# Side-chain changes in a minibinder against a DUF7344 protein

The target is a DUF7344 domain-containing protein from Haladaptatus.

Target sequence: MNDSEKRLDNIETVRNHPEEAYEPTLSSETIARVLKNQRRETICRVLANGSNVTTLDELVDTLVELEANATEAEIEPDRESLSIQLHHVHLPLLEDIGLIAYENRCGTVRYWGHSKIEKHLD

Starting binder sequence: SEEAERILYKVYNYYKEKFKDNPKVLKYLDREKRELLELLREGKFKDYEMFMLALFALMKFIERQ

All structures and effects on binding described here are computed predictions, and none has been tested by experiment.

## Helices 2 and 3, facing target N37 and S81 to H90

Binder L58, on helix 3, only grazes target S81. Does L58K compromise recognition of the target?

Yes, predicted recognition is severely compromised, and the starting design remains the running best. The lysine hydrogen-bonds to S81 but brings its positive charge near target R39, and binder Y28 loses its hydrogen bond to the backbone of target D78. Repulsion from R39 probably outweighs the new bonding.

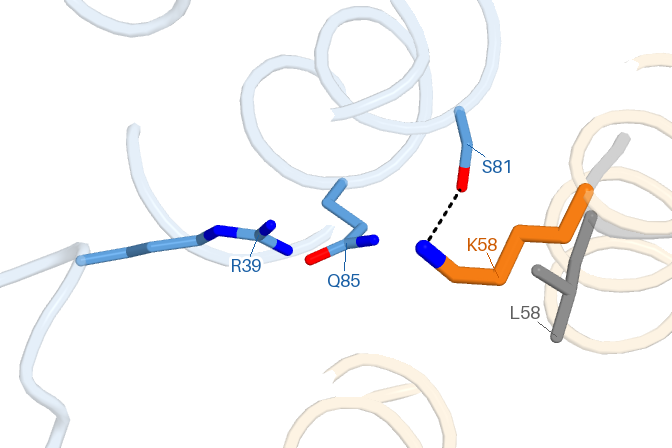
L58K beside target R39, S81 and Q85, with the old side chain in gray, the new one in orange and target residues in blue. Here and below, any dashes link polar atoms that lie close in one sampled model; some don't hold up in repeat predictions, and the text doesn't count them.

Binder E38, on helix 2, rests against target N37 and hydrogen-bonds to it, while binder A57, on helix 3, sits against target E80 and S81. Does E38H/A57M loosen the binder's hold?

Yes, the predicted hold is much weaker, and the variant is set aside. It cannot be placed reliably on the target, so its contacts are unknown. Methionine may be too large for the alanine's space, or histidine a poor partner for N37, but the two effects cannot be separated.

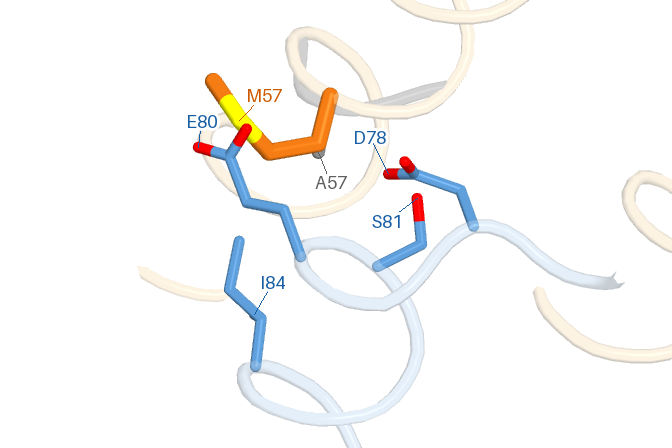
A57M, with the variant laid onto the earlier design's pose, near target D78, E80, S81 and I84.

Binder L36 brushes target Q85, and binder E38 bonds to target N37. Is L36T/E38L a better binder, a worse one, or equivalent?

A far worse binder, by prediction, and neither change is kept. No dependable bound arrangement emerges. Leucine cannot supply the side-chain hydrogen bond to N37, and threonine suits a helix less well than leucine, so either change could contribute.

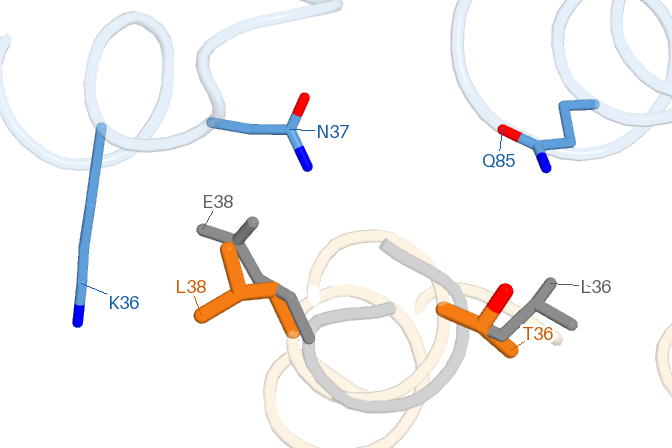
L36T and E38L with target K36, N37 and Q85.

Binder A54, on helix 3, just reaches target I84. Does A54F compromise recognition?

No, predicted recognition improves, and A54F enters the running best. The ring lies against target I84, Q85, H88 and V89, and binder L53 now meets I84 too. Some packing by binder E35, L39 and F45 is lost. The likely benefit is that phenylalanine covers a largely nonpolar patch that alanine leaves open.

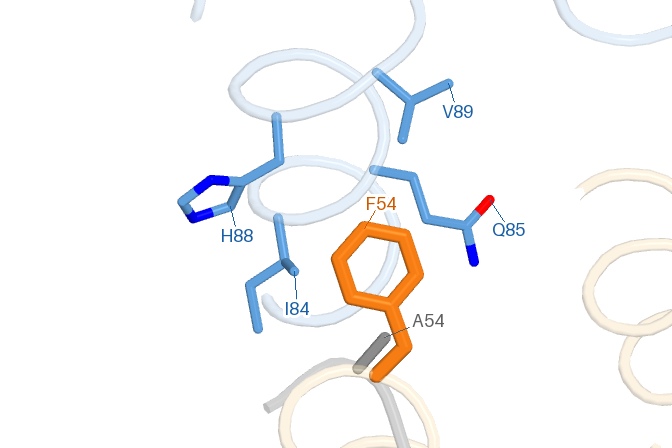
A54F among target I84, Q85, H88 and V89.

With F54 in place, binder A57 lightly touches target D78, S81 and I84, and binder L58 skims S81. Does A57K/L58N reduce how well the binder holds on?

Yes, the modeled hold is greatly reduced, and both changes are dropped. There is no trustworthy placement to inspect. Lysine might crowd the close approach at position 57 despite the acidic residues nearby, and asparagine might weaken helix 3.

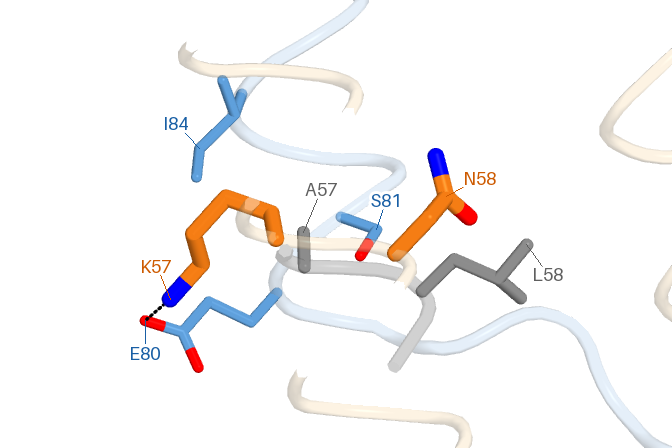
A57K and L58N opposite target E80, S81 and I84.

Binder E38 still bonds to target N37, while binder L39 makes glancing contact with target N37, V89 and H90. How does E38G/L39V compare: better, worse, or equivalent?

Much worse in the prediction, so the running best stands. Valine sits against V89, but glycine has no stable contact with the target. Losing the N37 interaction and making the helix more flexible are plausible costs, although the valine may share the blame.

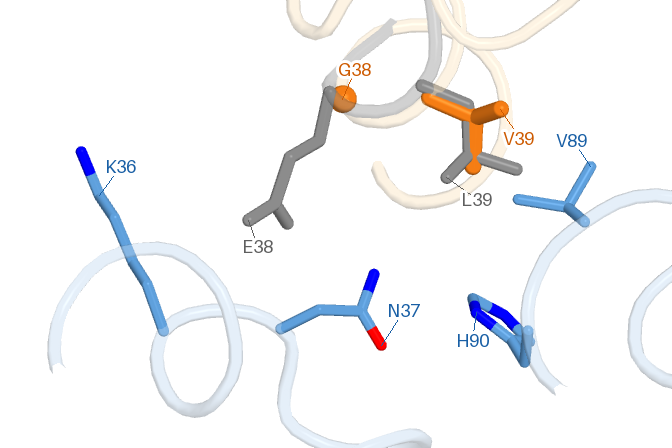
E38G and L39V near target K36, N37, V89 and H90.

## Around target R39 and the I75 loop

Binder R31 forms a salt bridge with target E67 while lying close to the like charge of target R39. Binder F61 rests on target I75 and D78. Does R31V/F61S compromise recognition?

Yes, computed recognition suffers badly, and the pair is not carried forward. Valine only brushes I75, and serine retains D78 but loses I75. The E67 salt bridge disappears, as do binder V25's contact with I75 and binder K60's salt bridge to target E80. New contacts, including a salt bridge from binder K27 to target E74, apparently cannot compensate for the two smaller side chains.

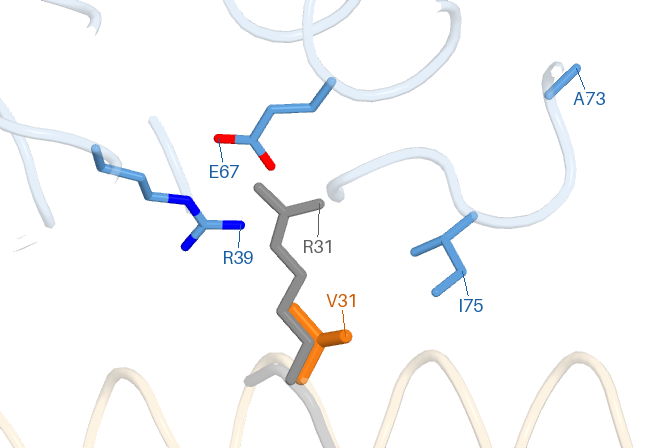
R31V with target R39, E67, A73 and I75.

Binder K24, on helix 2, lies against target E74 and I75. Does K24D weaken the hold on the target?

Yes, the hold is predicted to weaken sharply, and lysine stays. The variant has no well-defined position on the target. A reasonable inference is that aspartate puts a negative charge beside E74 while being too short to lie along the loop.

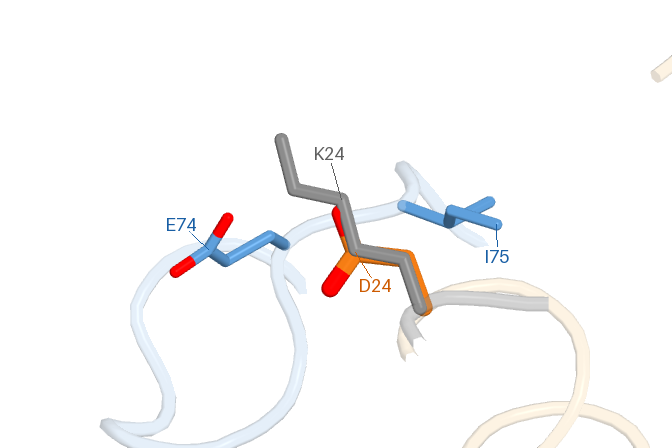
K24D, with the variant laid onto the earlier design's pose, beside target E74 and I75.

Binder E32 makes a salt bridge with target R39, though it also sits near acidic target E67. Does E32T give a better, worse, or equivalent binder?

A much worse one is predicted, so E32 is retained. The modeled binding arrangement becomes uncertain. Threonine is short and uncharged, which suggests that pairing with R39 is worth more than relief from E67.

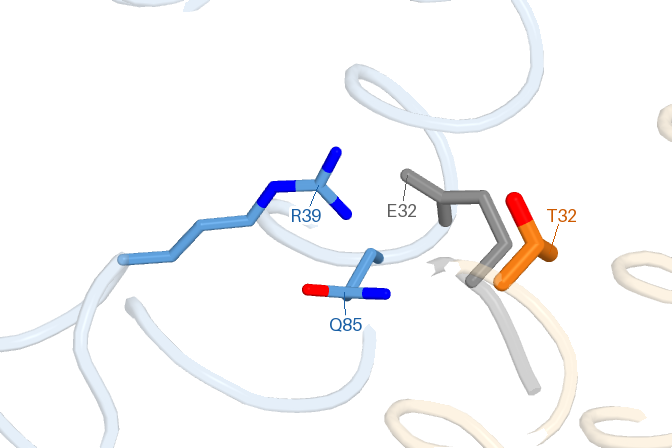
E32T facing target R39 and Q85.

## The binder's connecting loop and helix 1

Binder K44, in the loop between helices 2 and 3, leans on target V89 and L93. Does K44A compromise recognition?

No, modeled recognition improves, and K44A joins A54F in the running best. Alanine keeps the V89 contact and gives up L93, so added packing does not explain the gain. Removing a positive charge from the neighborhood of target R40 may help. Binder R31 also no longer sits close to target R39.

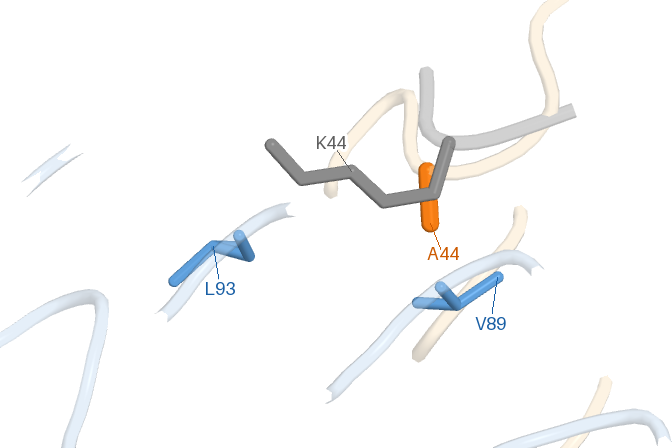
K44A next to target V89 and L93.

Binder K10, on helix 1, has no lasting contact with the target. Does K10E reduce the binder's hold?

No, the predicted hold is essentially unaffected, and the change is not adopted. Glutamate makes no lasting contact either. The position is probably too remote from the interface for a charge reversal to matter.

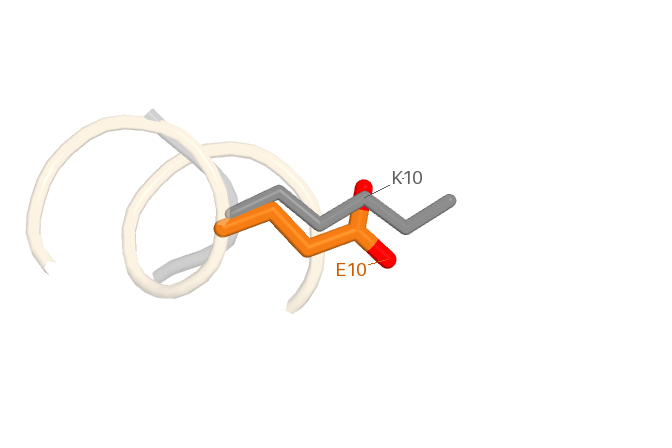
K10E, with no target residue close enough to be drawn.

## Back to target R39 and the I75 loop

In the running best, binder E32 still pairs with target R39 near target E67. Is E32H better, worse, or equivalent?

Far worse, as modeled, and glutamate again stays. No reliable complex is predicted. Histidine is larger than threonine but mostly neutral, so both replacements point to a need for negative charge opposite R39.

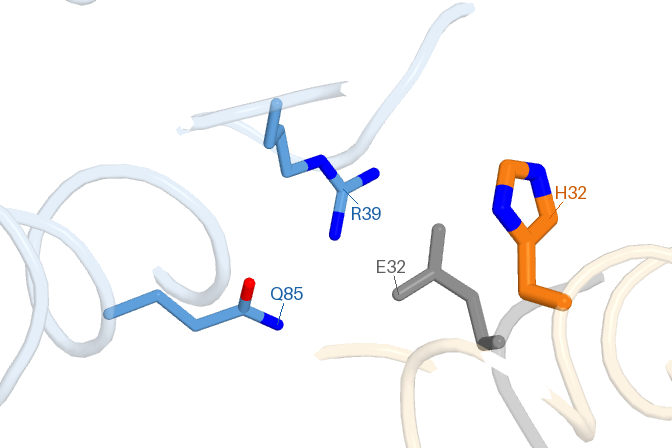
E32H, with the variant laid onto the earlier design's pose, near target R39 and Q85.

Binder K24 lies along target E74 and I75 and now also forms a salt bridge with E74. Does K24Y compromise recognition?

No, predicted recognition is about the same, and the running best keeps K24. Tyrosine contacts both residues without the salt bridge. Taken with K24D, this suggests that positive charge is optional here, provided the side chain reaches the loop and is not acidic.

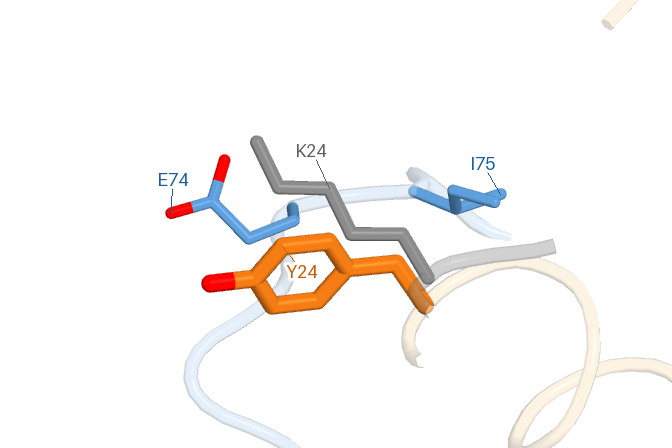
K24Y alongside target E74 and I75.

Binder F61 sets its ring against target I75 and D78. Does F61N loosen the hold on the target?

Yes, the computed hold is far weaker, and phenylalanine is kept. Asparagine trades those contacts for a hydrogen bond to the backbone of target E76. Binder V25 loses I75 and binder Y28 loses its bond to the D78 backbone, although binder R31 gains bonds to target E67. In line with R31V/F61S, the ring appears to support packing around this loop in a way that small polar side chains cannot.

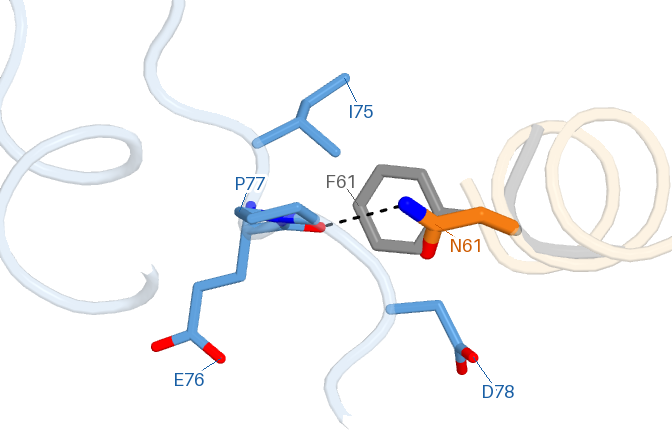
F61N, with the old binder laid onto the new pose, beside target I75, E76, P77 and D78.

## The target's H88 helix and the loop before it

Binder M50, on helix 3, touches target H88. Does M50Q make the binder better, worse, or equivalent?

Roughly equivalent in the prediction, so M50 remains. Glutamine rests on H88 as well, and binder F45 regains contact with target V89. A flexible side chain of similar length seems sufficient, even a polar one.

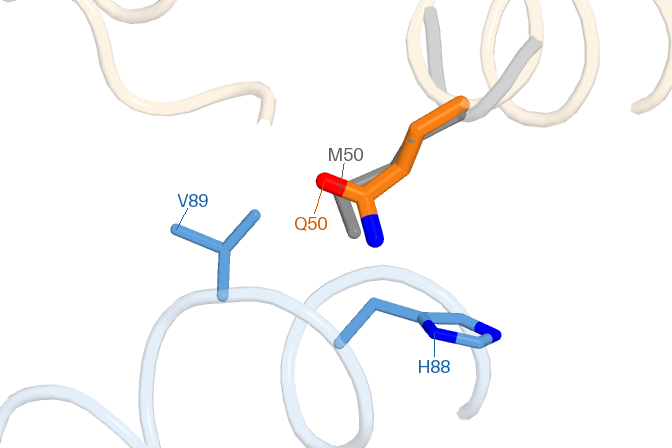
M50Q by target H88 and V89.

Binder Y28 contacts target I75 and hydrogen-bonds to the backbone of target D78, and binder F61 lies against the same residues. Does Y28E/F61R compromise recognition?

Yes, recognition is expected to deteriorate greatly, and neither change is kept. The variant cannot be positioned with confidence. Swapping both rings for charged side chains probably strips nonpolar cover from I75, and glutamate may be repelled by the acidic loop. Their separate shares are unknown.

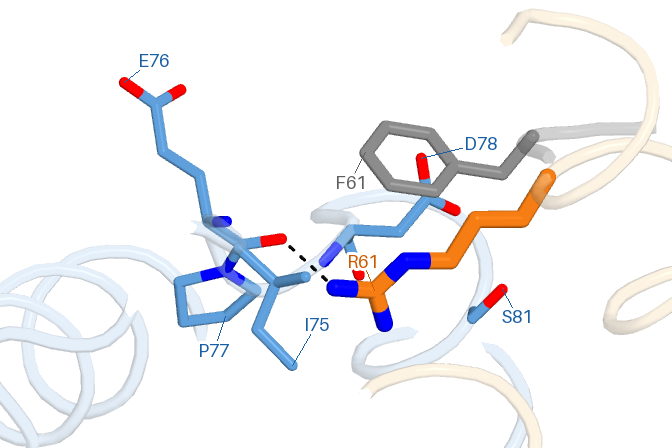
F61R with target I75, E76, P77, D78 and S81.

Binder L53 nestles against target I84 and H88. Does L53W reduce how well the binder holds on?

Yes, the predicted hold is reduced, and leucine stays. Tryptophan touches the same residues, so the local contacts do not explain the decline. Its bulk may fit less comfortably, and binder R31 is again close to the like charge of target R39.

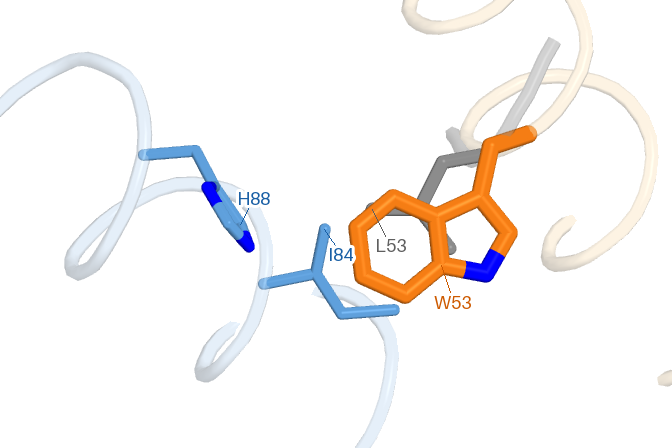
L53W against target I84 and H88.

## The two ends of helix 2

Binder K27 has no persistent target contact in the running best, and binder A44 touches target V89. Is K27A/A44E a better binder, a worse one, or equivalent?

A better binder, by prediction, and both changes enter the running best. A27 settles against target E74, and E44 forms a salt bridge with target R40, which binder E42 relinquishes. Binder Y28 regains target P77. The progression from lysine to alanine to glutamate at position 44 fits a preference for negative charge near R40, but K27A may also contribute.

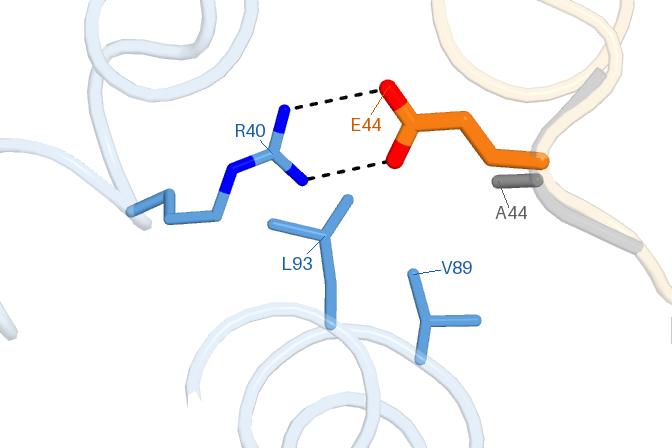
A44E near target R40, V89 and L93.

Binder V25 sits against target I75. Does V25E compromise recognition?

Yes, predicted recognition is heavily compromised, and valine is retained. Glutamate finds no stable partner and the binder shifts on the target, breaking the contacts of binder K24, A27 and Y28 with target A73, E74 and D78, respectively. A negative charge is probably ill suited to a nonpolar contact within an acidic loop.

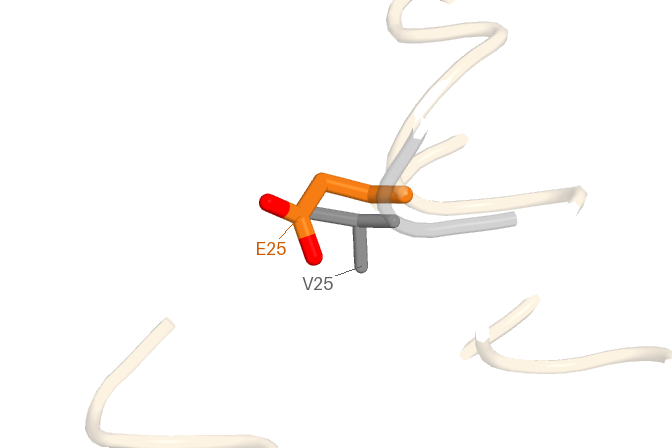
V25E, with the old binder laid onto the new pose and no target residue close enough to be drawn.

## The whole interface

The best design overall carries K27A/K44E/A54F relative to the start. It is predicted to bind far better than the starting design, and its interface is modeled with confidence.

Final binder sequence: SEEAERILYKVYNYYKEKFKDNPKVLAYLDREKRELLELLREGEFKDYEMFMLFLFALMKFIERQ

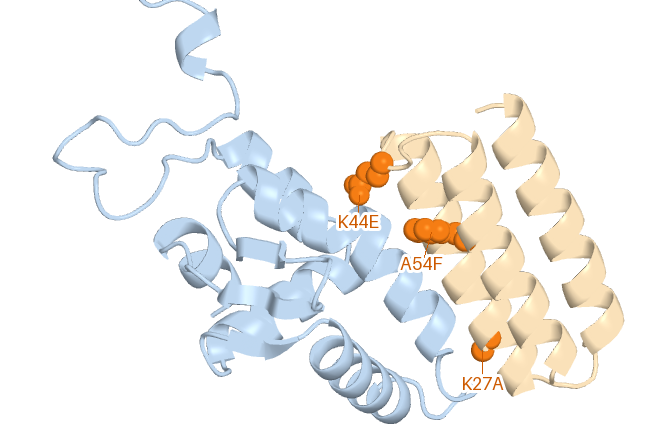
The final complex, with the target in pale blue, the binder in pale orange and side chains that differ from the start as orange spheres.

The predictions favor nonpolar cover on two parts of the target. The helical patch of I84, Q85, H88 and V89 is best served by phenylalanine at binder position 54, with leucine preferred to tryptophan at 53 and either methionine or glutamine at 50. The loop around target I75 favors binder V25 and the ring of F61. Binder Y28 adds packing there and a hydrogen bond to the target D78 backbone, though it is never changed alone. Binder position 24 accepts lysine or tyrosine.

Opposite the target's basic residues, the predictions favor acidic side chains. Binder E32 with target R39 has the clearest support, and the final model also pairs binder E44 with target R40 and binder E42 with target K36. Binder E35 and E38 meet target N37, while binder R31 and K60 pair with target glutamates.

The predictions argue against acidic residues at binder positions 24 and 25, lysine at 44 or 58, loss of the negative charge at 32, and small polar residues at 61. Replacing binder E38 or enlarging A57 also looks risky, although that evidence comes only from paired changes.